# Residue swaps in a minibinder against a DUF7660 domain-containing protein

The starting design is a 93-residue helical minibinder that sits against its target, a DUF7660 domain-containing protein, mainly through its second helix and two loops. All structures and outcomes described here come from computational prediction of the interface, not from measurement.

Target sequence: MSNDALDPFKEVMTRESLAAMIHGLCDDFHRRGEEWENRTVEDYLGALAAWITDSPGSYRYLGEEMPPDGDWTFFARALSAAVVYE

Starting design: GEEEEGMSLEEKKERLVRILIRAKRFLPIPLDEVLRFLRERLGEEIEEEGLEEAIESLSLRDLVEIARIYAKGEFSHSPKFHRLLESLERSLQ

A model of the two together, with the target as the first chain:
């Protein structure tokens, strides 16, 4: 499989698709967790917070409007990025 | 930054390599530009599937240059990424 279910370019727009995406993250960690940059709960949560803090820049790069409130796609992007974000 | 204080040059290089290799699975990267750079520097036809091996083979100077290409994308606003990159750039001076 050249790509996995954790591709951050997928649109995640519903509660159900977010849950499925997170299950994909769990599966990827089980299979390839040693390849994650942020492999502990502490590292992952730290990276998640860092990406969320920096996310206005990410949305400017993508040319998209930052959502004003909670947003399924935003959470999916954050959770995916936290695997490798520095 | 804080990352510089606890890491050797080789550890910083290895960390940058990991970030660049893993990034495309989890966040956007400028893939076409990255592949063009690698083909030019290595004199080989490099496809996406060969990206990991290609990045692992780069000299530190070329690694810093390709990291600047990545910095045009998602990492453009990551202070930790830029501090790591700047630390490695200083070692080339």
């Amino acid at each position: 499989m050249s790509n996995d279910a954790l591709d951050p370019f997928k649109e995640v727009m519903t509660r159900e698709s977010l849950a499925a995406m997170i299950h994909g993250l769990c599966d990827d960690f089980h299979r390839r967790g040693e390849e994650w940059e942020n492999r502990t709960v502490e590292d992952y949560l730290g990276a998640l917070a860092a990406w969320i803090t920096d996310s206005p820049g990410s949305y400017r790069y993508l040319g998209e409007e930052m959502p004003p409130d909670g947003d399924w796609t935003f959470f999916a992007r954050a959770l995916s990025a936290a695997v490798v974000y520095e | 930054g804080e990352e510089e204080e606890g890491m050797s040059l080789e550890e910083k290089k290895e960390r940058l390599v990991r970030i660049l290799i893993r990034a495309k699975r989890f966040l956007p990267i400028p893939l076409d530009e990255v592949l063009r750079f690698l083909r030019e520097r290595l004199g080989e036809e490099i496809e996406e599937e060969g990206l990991e091996e290609a990045i692992e083979s780069l000299s530190l100077r070329d690694l810093v240059e390709i990291a600047r290409i990545y910095a045009k994308g998602e990492f453009s606003h990551s202070p930790k990424f830029h501090r790591l990159l700047e630390s490695l750039e200083r070692s080339l001076q």

On binder helix 2, R15, R18, R22 and R25 face an acidic patch formed by target D28, E35, E37 and E86. Binder F26, L27 and P28 cover a nonpolar surface that includes target L62, A81, V83 and V84. Further along, binder E74 hydrogen-bonds to target W51 and S58, while binder S78 and K80 meet the end of the target chain.

## 1. E74→Q

Taken on its own, E74→Q appears binding-neutral in the prediction. In this loop, glutamate hydrogen-bonds to target W51 and S58, whereas glutamine keeps only the bond to S58. The charge and the W51 bond may be dispensable, or new contacts, such as a backbone hydrogen bond from binder I29 to target Y61, may compensate. The starting design remains the incumbent, the best design so far.

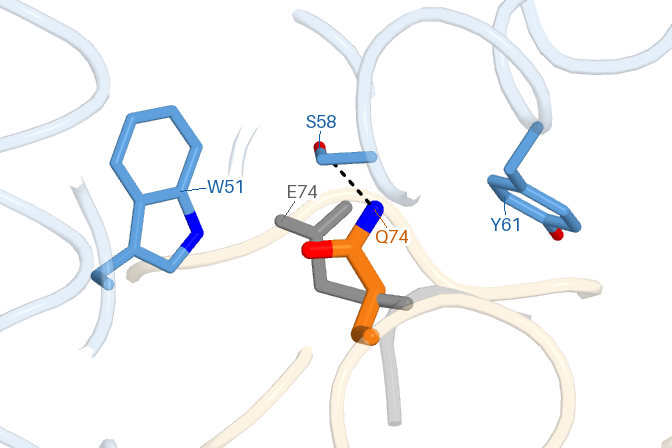
E74→Q beside target W51, S58 and Y61, with the old side chain gray, the new one orange and target residues blue. These views use one predicted model apiece and draw its polar contacts as dashes; some don't hold up in repeat predictions, and the text doesn't count them.

## 2. R18→K, K24→Y, F26→P

Following R18→K, K24→Y and F26→P, the binder is predicted to bind far more weakly. In the incumbent's helix 2, R18 pairs with target E37, K24 has no steady partner, and F26 lies against target L6, V83 and V84 with its backbone bonded to target S80. The variant cannot be placed reliably. Proline may distort the helix end, but its effect is not isolated.

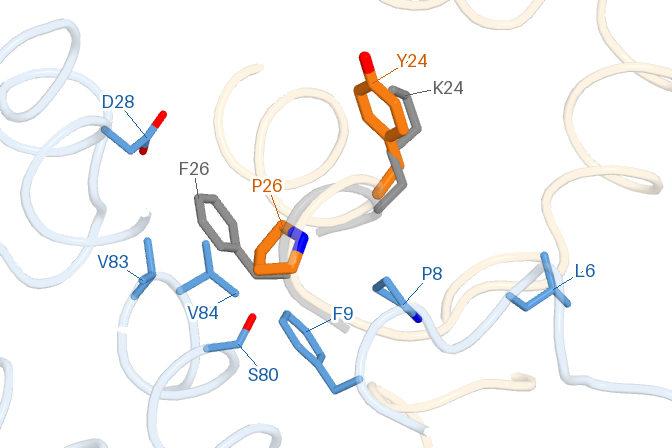
F26→P and K24→Y with target L6, P8, F9, D28, S80, V83 and V84.

## 3. L27→Y

With L27→Y in place, modelled binding is weaker than for the incumbent. Leucine, in the loop after helix 2, rests on target A81 and V84, while the tyrosine variant yields no dependable pose. A plausible reading is that this nonpolar spot poorly accommodates an aromatic ring.

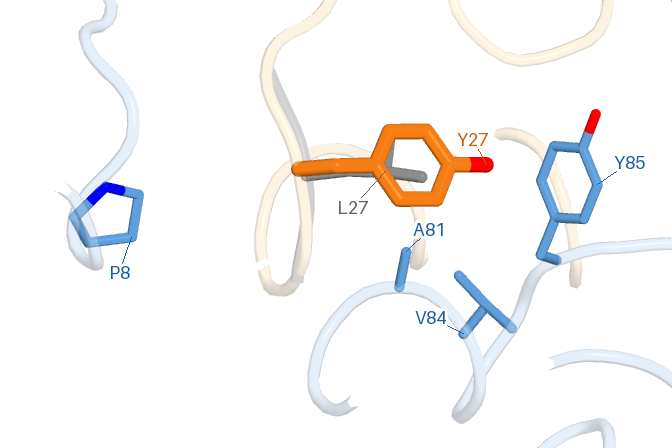
L27→Y near target P8, A81, V84 and Y85.

## 4. F26→L

As a result of F26→L, predicted affinity is gained, and this variant becomes the incumbent. Leucine keeps the contact with target V83 and the backbone bond to target S80, but trades target L6 and V84 for packing against F9 and S80. The pose shifts, and binder R22 replaces R25 as the partner of target D28. The gain may reflect this resettling as much as the smaller side chain itself.

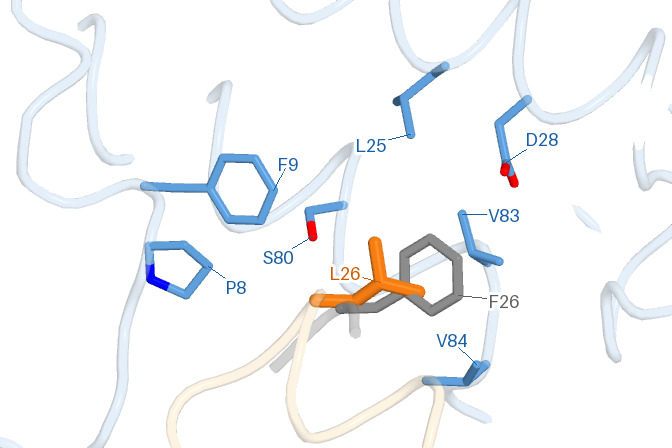
F26→L among target F9, L25, S80, V83 and V84.

## 5. D32→I

By itself, D32→I appears to disfavor binding strongly in the model. The aspartate, on binder helix 3, only grazes target S2, N3 and D4, and the isoleucine variant has no reliable placement. A branched hydrophobe may suit these polar surroundings poorly, though such light contacts do not explain so large a loss.

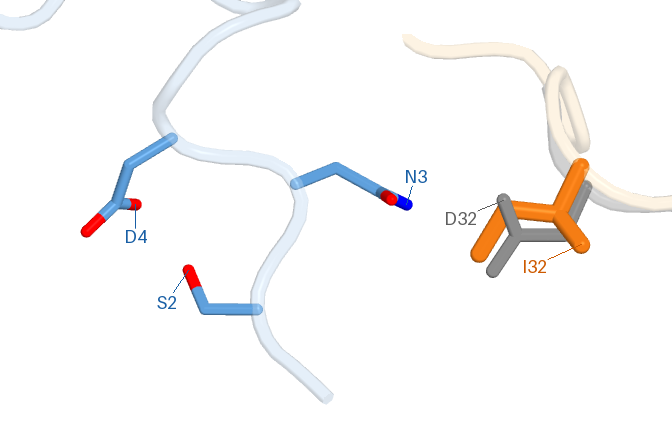
D32→I beside target S2, N3 and D4.

## 6. L26→F, H77→D, S91→D

Following L26→F, H77→D and S91→D, the binder is expected to bind more strongly, and all three swaps carry forward. The restored F26 lies against target L25, V83 and V84. In the binder's later loop, H77 touches target D54 and makes a backbone hydrogen bond to target Y85. Its replacement, D77, stays against D54, hydrogen-bonds to the backbone of target G57 and forms a salt bridge with target R60. Binder position 91, on helix 6, has no lasting contact in either form. The new charge pair is an attractive explanation, but no swap is tested alone.

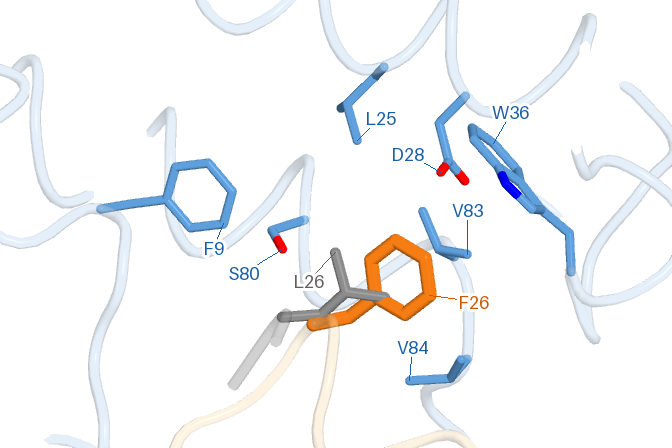
L26→F among target F9, L25, S80, V83 and V84.

## 7. E48→W

With E48→W in place, computed binding is far weaker than for the incumbent. The glutamate, on binder helix 4, has no steady target contact, and tryptophan merely brushes target M1. Binder S76 also loses its hydrogen bond to target R60, but the contacts leave the size of the drop unexplained.

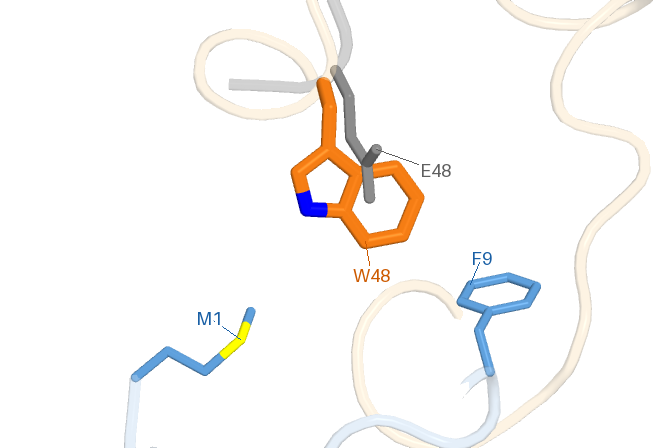
E48→W near target M1 and F9, with the old binder laid onto the new pose.

## 8. D32→E, E74→D, D77→H

As a result of D32→E, E74→D and D77→H, much predicted affinity is lost. Binder residue 32 moves from target D4 to N3. The shorter D74 keeps the hydrogen bonds to target W51 and S58 but no longer packs against S58. Histidine at 77 retains target D54 while giving up G57 and R60, and binder S76 releases R60 too. Losing this hold on R60 probably contributes.

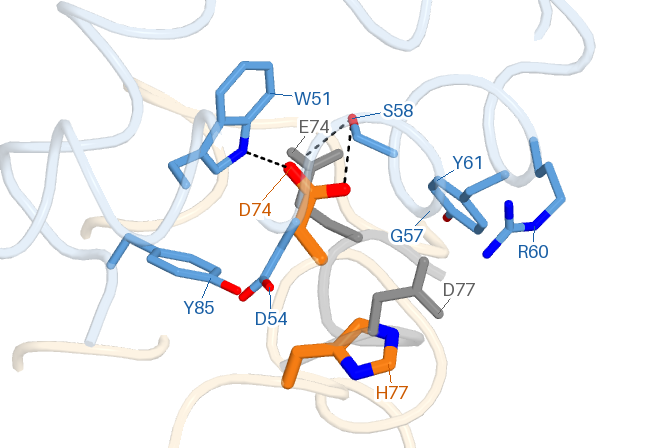
E74→D and D77→H with target W51, D54, G57, S58 and R60.

## 9. L27→F

Taken alone, L27→F is predicted to disfavor binding strongly. Phenylalanine meets target A81 and V84 just as leucine does, so the partners offer no explanation. Since tyrosine also fares poorly in round 3, the site seems to prefer an aliphatic shape to a ring, with or without a hydroxyl.

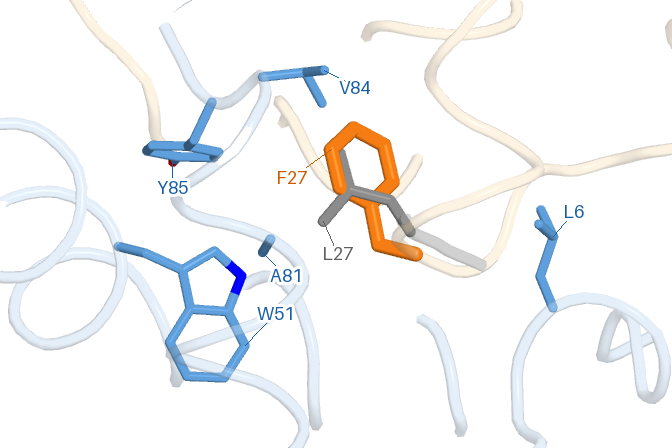
L27→F near target L6, W51, A81, V84 and Y85.

## 10. R15→G, R18→E, E74→D

Following R15→G, R18→E and E74→D, the binder is modelled as binding far more weakly. In the incumbent, R15 and R18 form salt bridges with target E86 and E37 respectively, and binder E74 bonds to target W51 and S58. No trustworthy pose emerges for the variant. Removing one positive charge and reversing another likely spoils the match to the acidic patch, and glycine may also loosen the helix.

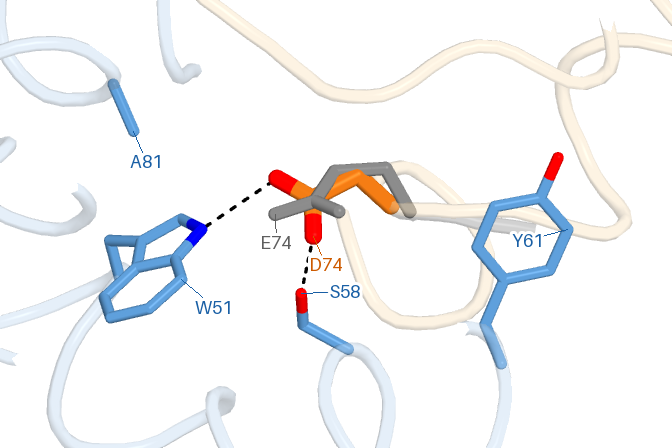
E74→D beside target W51, S58, Y61 and A81.

## 11. D32→A, S76→D, D77→A

With D32→A, S76→D and D77→A in place, predicted binding falls far below the incumbent's. Alanine at 32 loses touch with target D4. Binder residue 76 gives up its hydrogen bond to target R60 and only skims target Y85, while residue 77 keeps target D54 but loses G57 and R60. Moving the carboxylate back by one position does not appear to preserve the salt bridge.

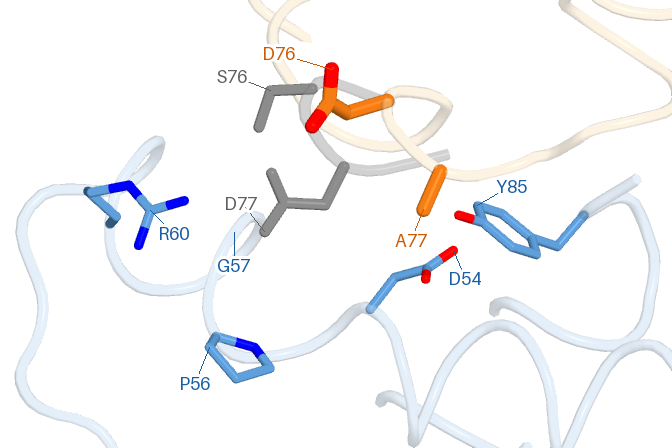
D77→A and S76→D with target D54, P56, G57, R60 and Y85.

## 12. R15→Y, G73→M, D77→R

As a result of R15→Y, G73→M and D77→R, computed affinity drops sharply. Tyrosine at 15 exchanges a salt bridge with target E86 for a hydrogen bond to target E37. Methionine in the loop reaches target A5, Y61 and L62, where glycine makes only glancing contact. Arginine at 77 pairs with target D54 instead of R60. The added packing seemingly cannot offset the loss of the original charge pairs, though each swap's share is unknown.

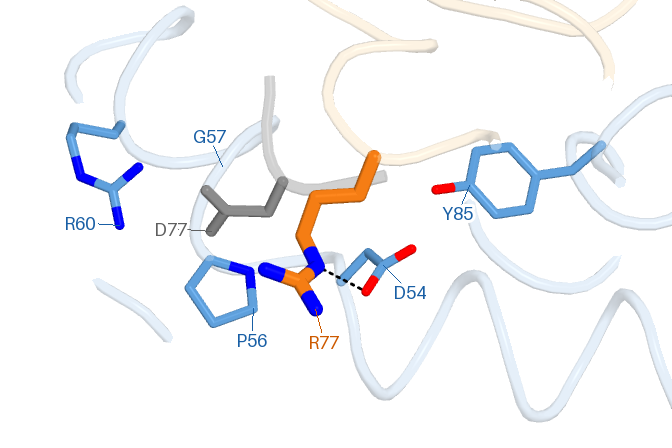
D77→R among target D54, P56, G57, R60 and Y85.

## 13. E74→P

On its own, E74→P appears to favor binding in the prediction, and the variant becomes the incumbent. Proline gives up glutamate's hydrogen bonds to target W51 and S58 and rests against target Y61. Elsewhere, binder F81 gains contact with target E86, and binder L27 leaves target V84. Proline's nonpolar ring may suit the tyrosine while also stiffening the loop. As round 1 suggests, glutamate's polar contacts here seem expendable.

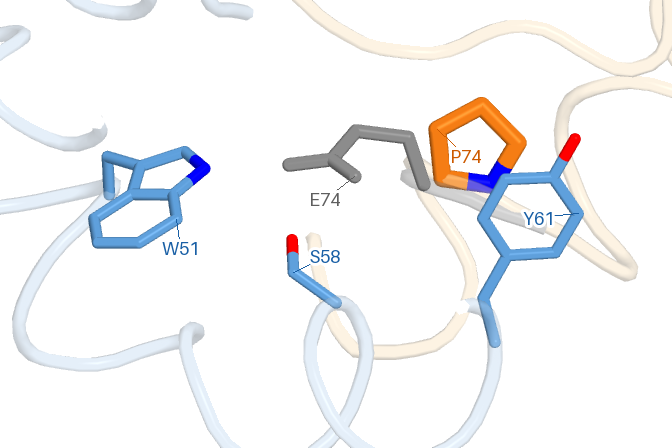
E74→P beside target W51, S58 and Y61.

## 14. I29→V, D32→E, D77→H

Following I29→V, D32→E and D77→H, the binder is predicted to bind much more weakly. Binder loop residue 29 loses its backbone hydrogen bonds with target A5 and Y61, and residue 32 loses target D4. Histidine at 77 leaves target G57 and R60 and engages target W51, D54, S55, S58 and Y85. The pose shifts, and the salt bridges of binder R15 and R18 break. Broader contact at one position apparently does not repay these losses.

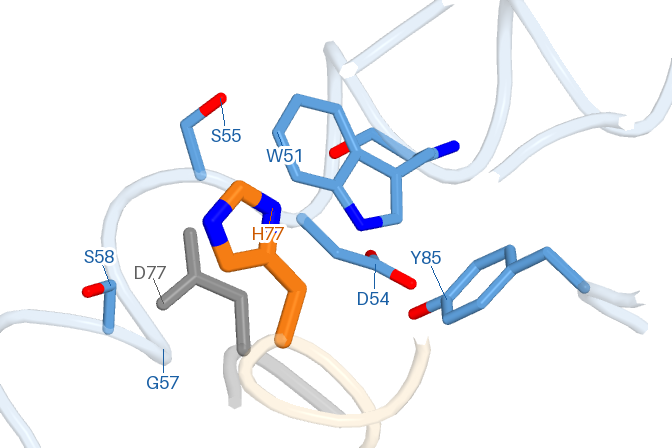
D77→H with target W51, D54, S55, G57, S58 and Y85, the old binder laid onto the new pose.

## 15. L31→V

With L31→V in place, expected binding is weaker than for the incumbent. Leucine on binder helix 3 lightly touches target D4 and A5, whereas valine makes no steady contact. Binder P28 moves from target D7 to F9, and binder D32 no longer sits close to the like charge of target D4. Valine's shorter reach and lower helix propensity may unsettle this segment.

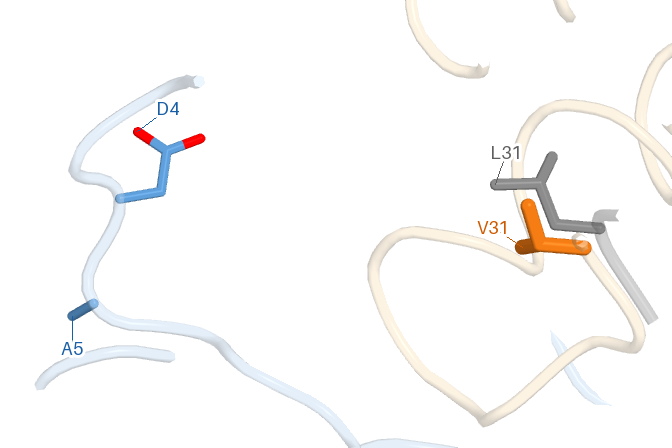
L31→V near target D4 and A5.

## 16. I29→F, E33→R, P74→D

As a result of I29→F, E33→R and P74→D, a large amount of modelled affinity is lost. The backbone of binder residue 29 bonds with target L6 in place of A5 and Y61, and residue 33, on helix 3, loses a faint contact with target D4. Aspartate at 74 hydrogen-bonds to target S58 but lacks proline's packing on Y61. Withdrawal from that tyrosine is a plausible cause, although the swaps are not separated.

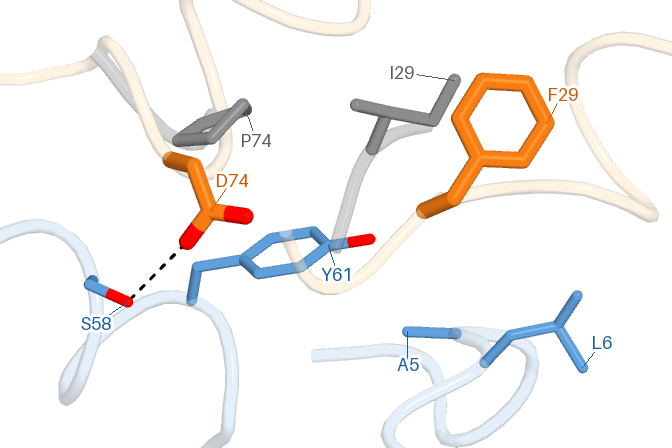
I29→F and P74→D with target A5, L6, S58 and Y61.

## The best design

The overall best is the incumbent from round 13, which has a confidently predicted interface and is expected to bind far better than the start. It carries E74→P, H77→D and S91→D, with position 26 back at phenylalanine.

Final design: GEEEEGMSLEEKKERLVRILIRAKRFLPIPLDEVLRFLRERLGEEIEEEGLEEAIESLSLRDLVEIARIYAKGPFSDSPKFHRLLESLERDLQ

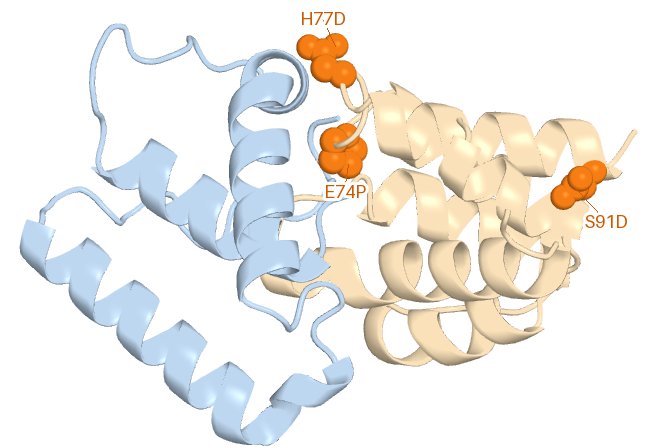
The whole final complex, with the target pale blue, the binder pale orange and side chains that differ from the start as orange spheres.

## What this target wants from a binder

The predictions favor a positive face on binder helix 2, with arginines at 15, 18, 22 and 25 opposite target D28, E35, E37 and E86. Beside it, they favor a hydrophobic residue at 26, lying on target V83 with its backbone bonded to target S80. Leucine wins the only direct comparison there, although the best design has phenylalanine. Leucine is preferred at binder 27 and 31, and the best design keeps I29, whose backbone bonds to target A5 and Y61.

In the binder's later loop, the predictions favor proline at 74 against target Y61. They also point to serine at 76 and aspartate at 77, facing target R60, though that evidence comes only from combined swaps. Binder D91 has no demonstrated role.

The predictions argue against aromatic rings at binder 27, valine at 31, isoleucine at 32 and tryptophan at 48, so positions with little or no target contact are not necessarily free to change. They also disfavor the combinations that put proline at 26, strip positive charge from helix 2 or remove aspartate from 77.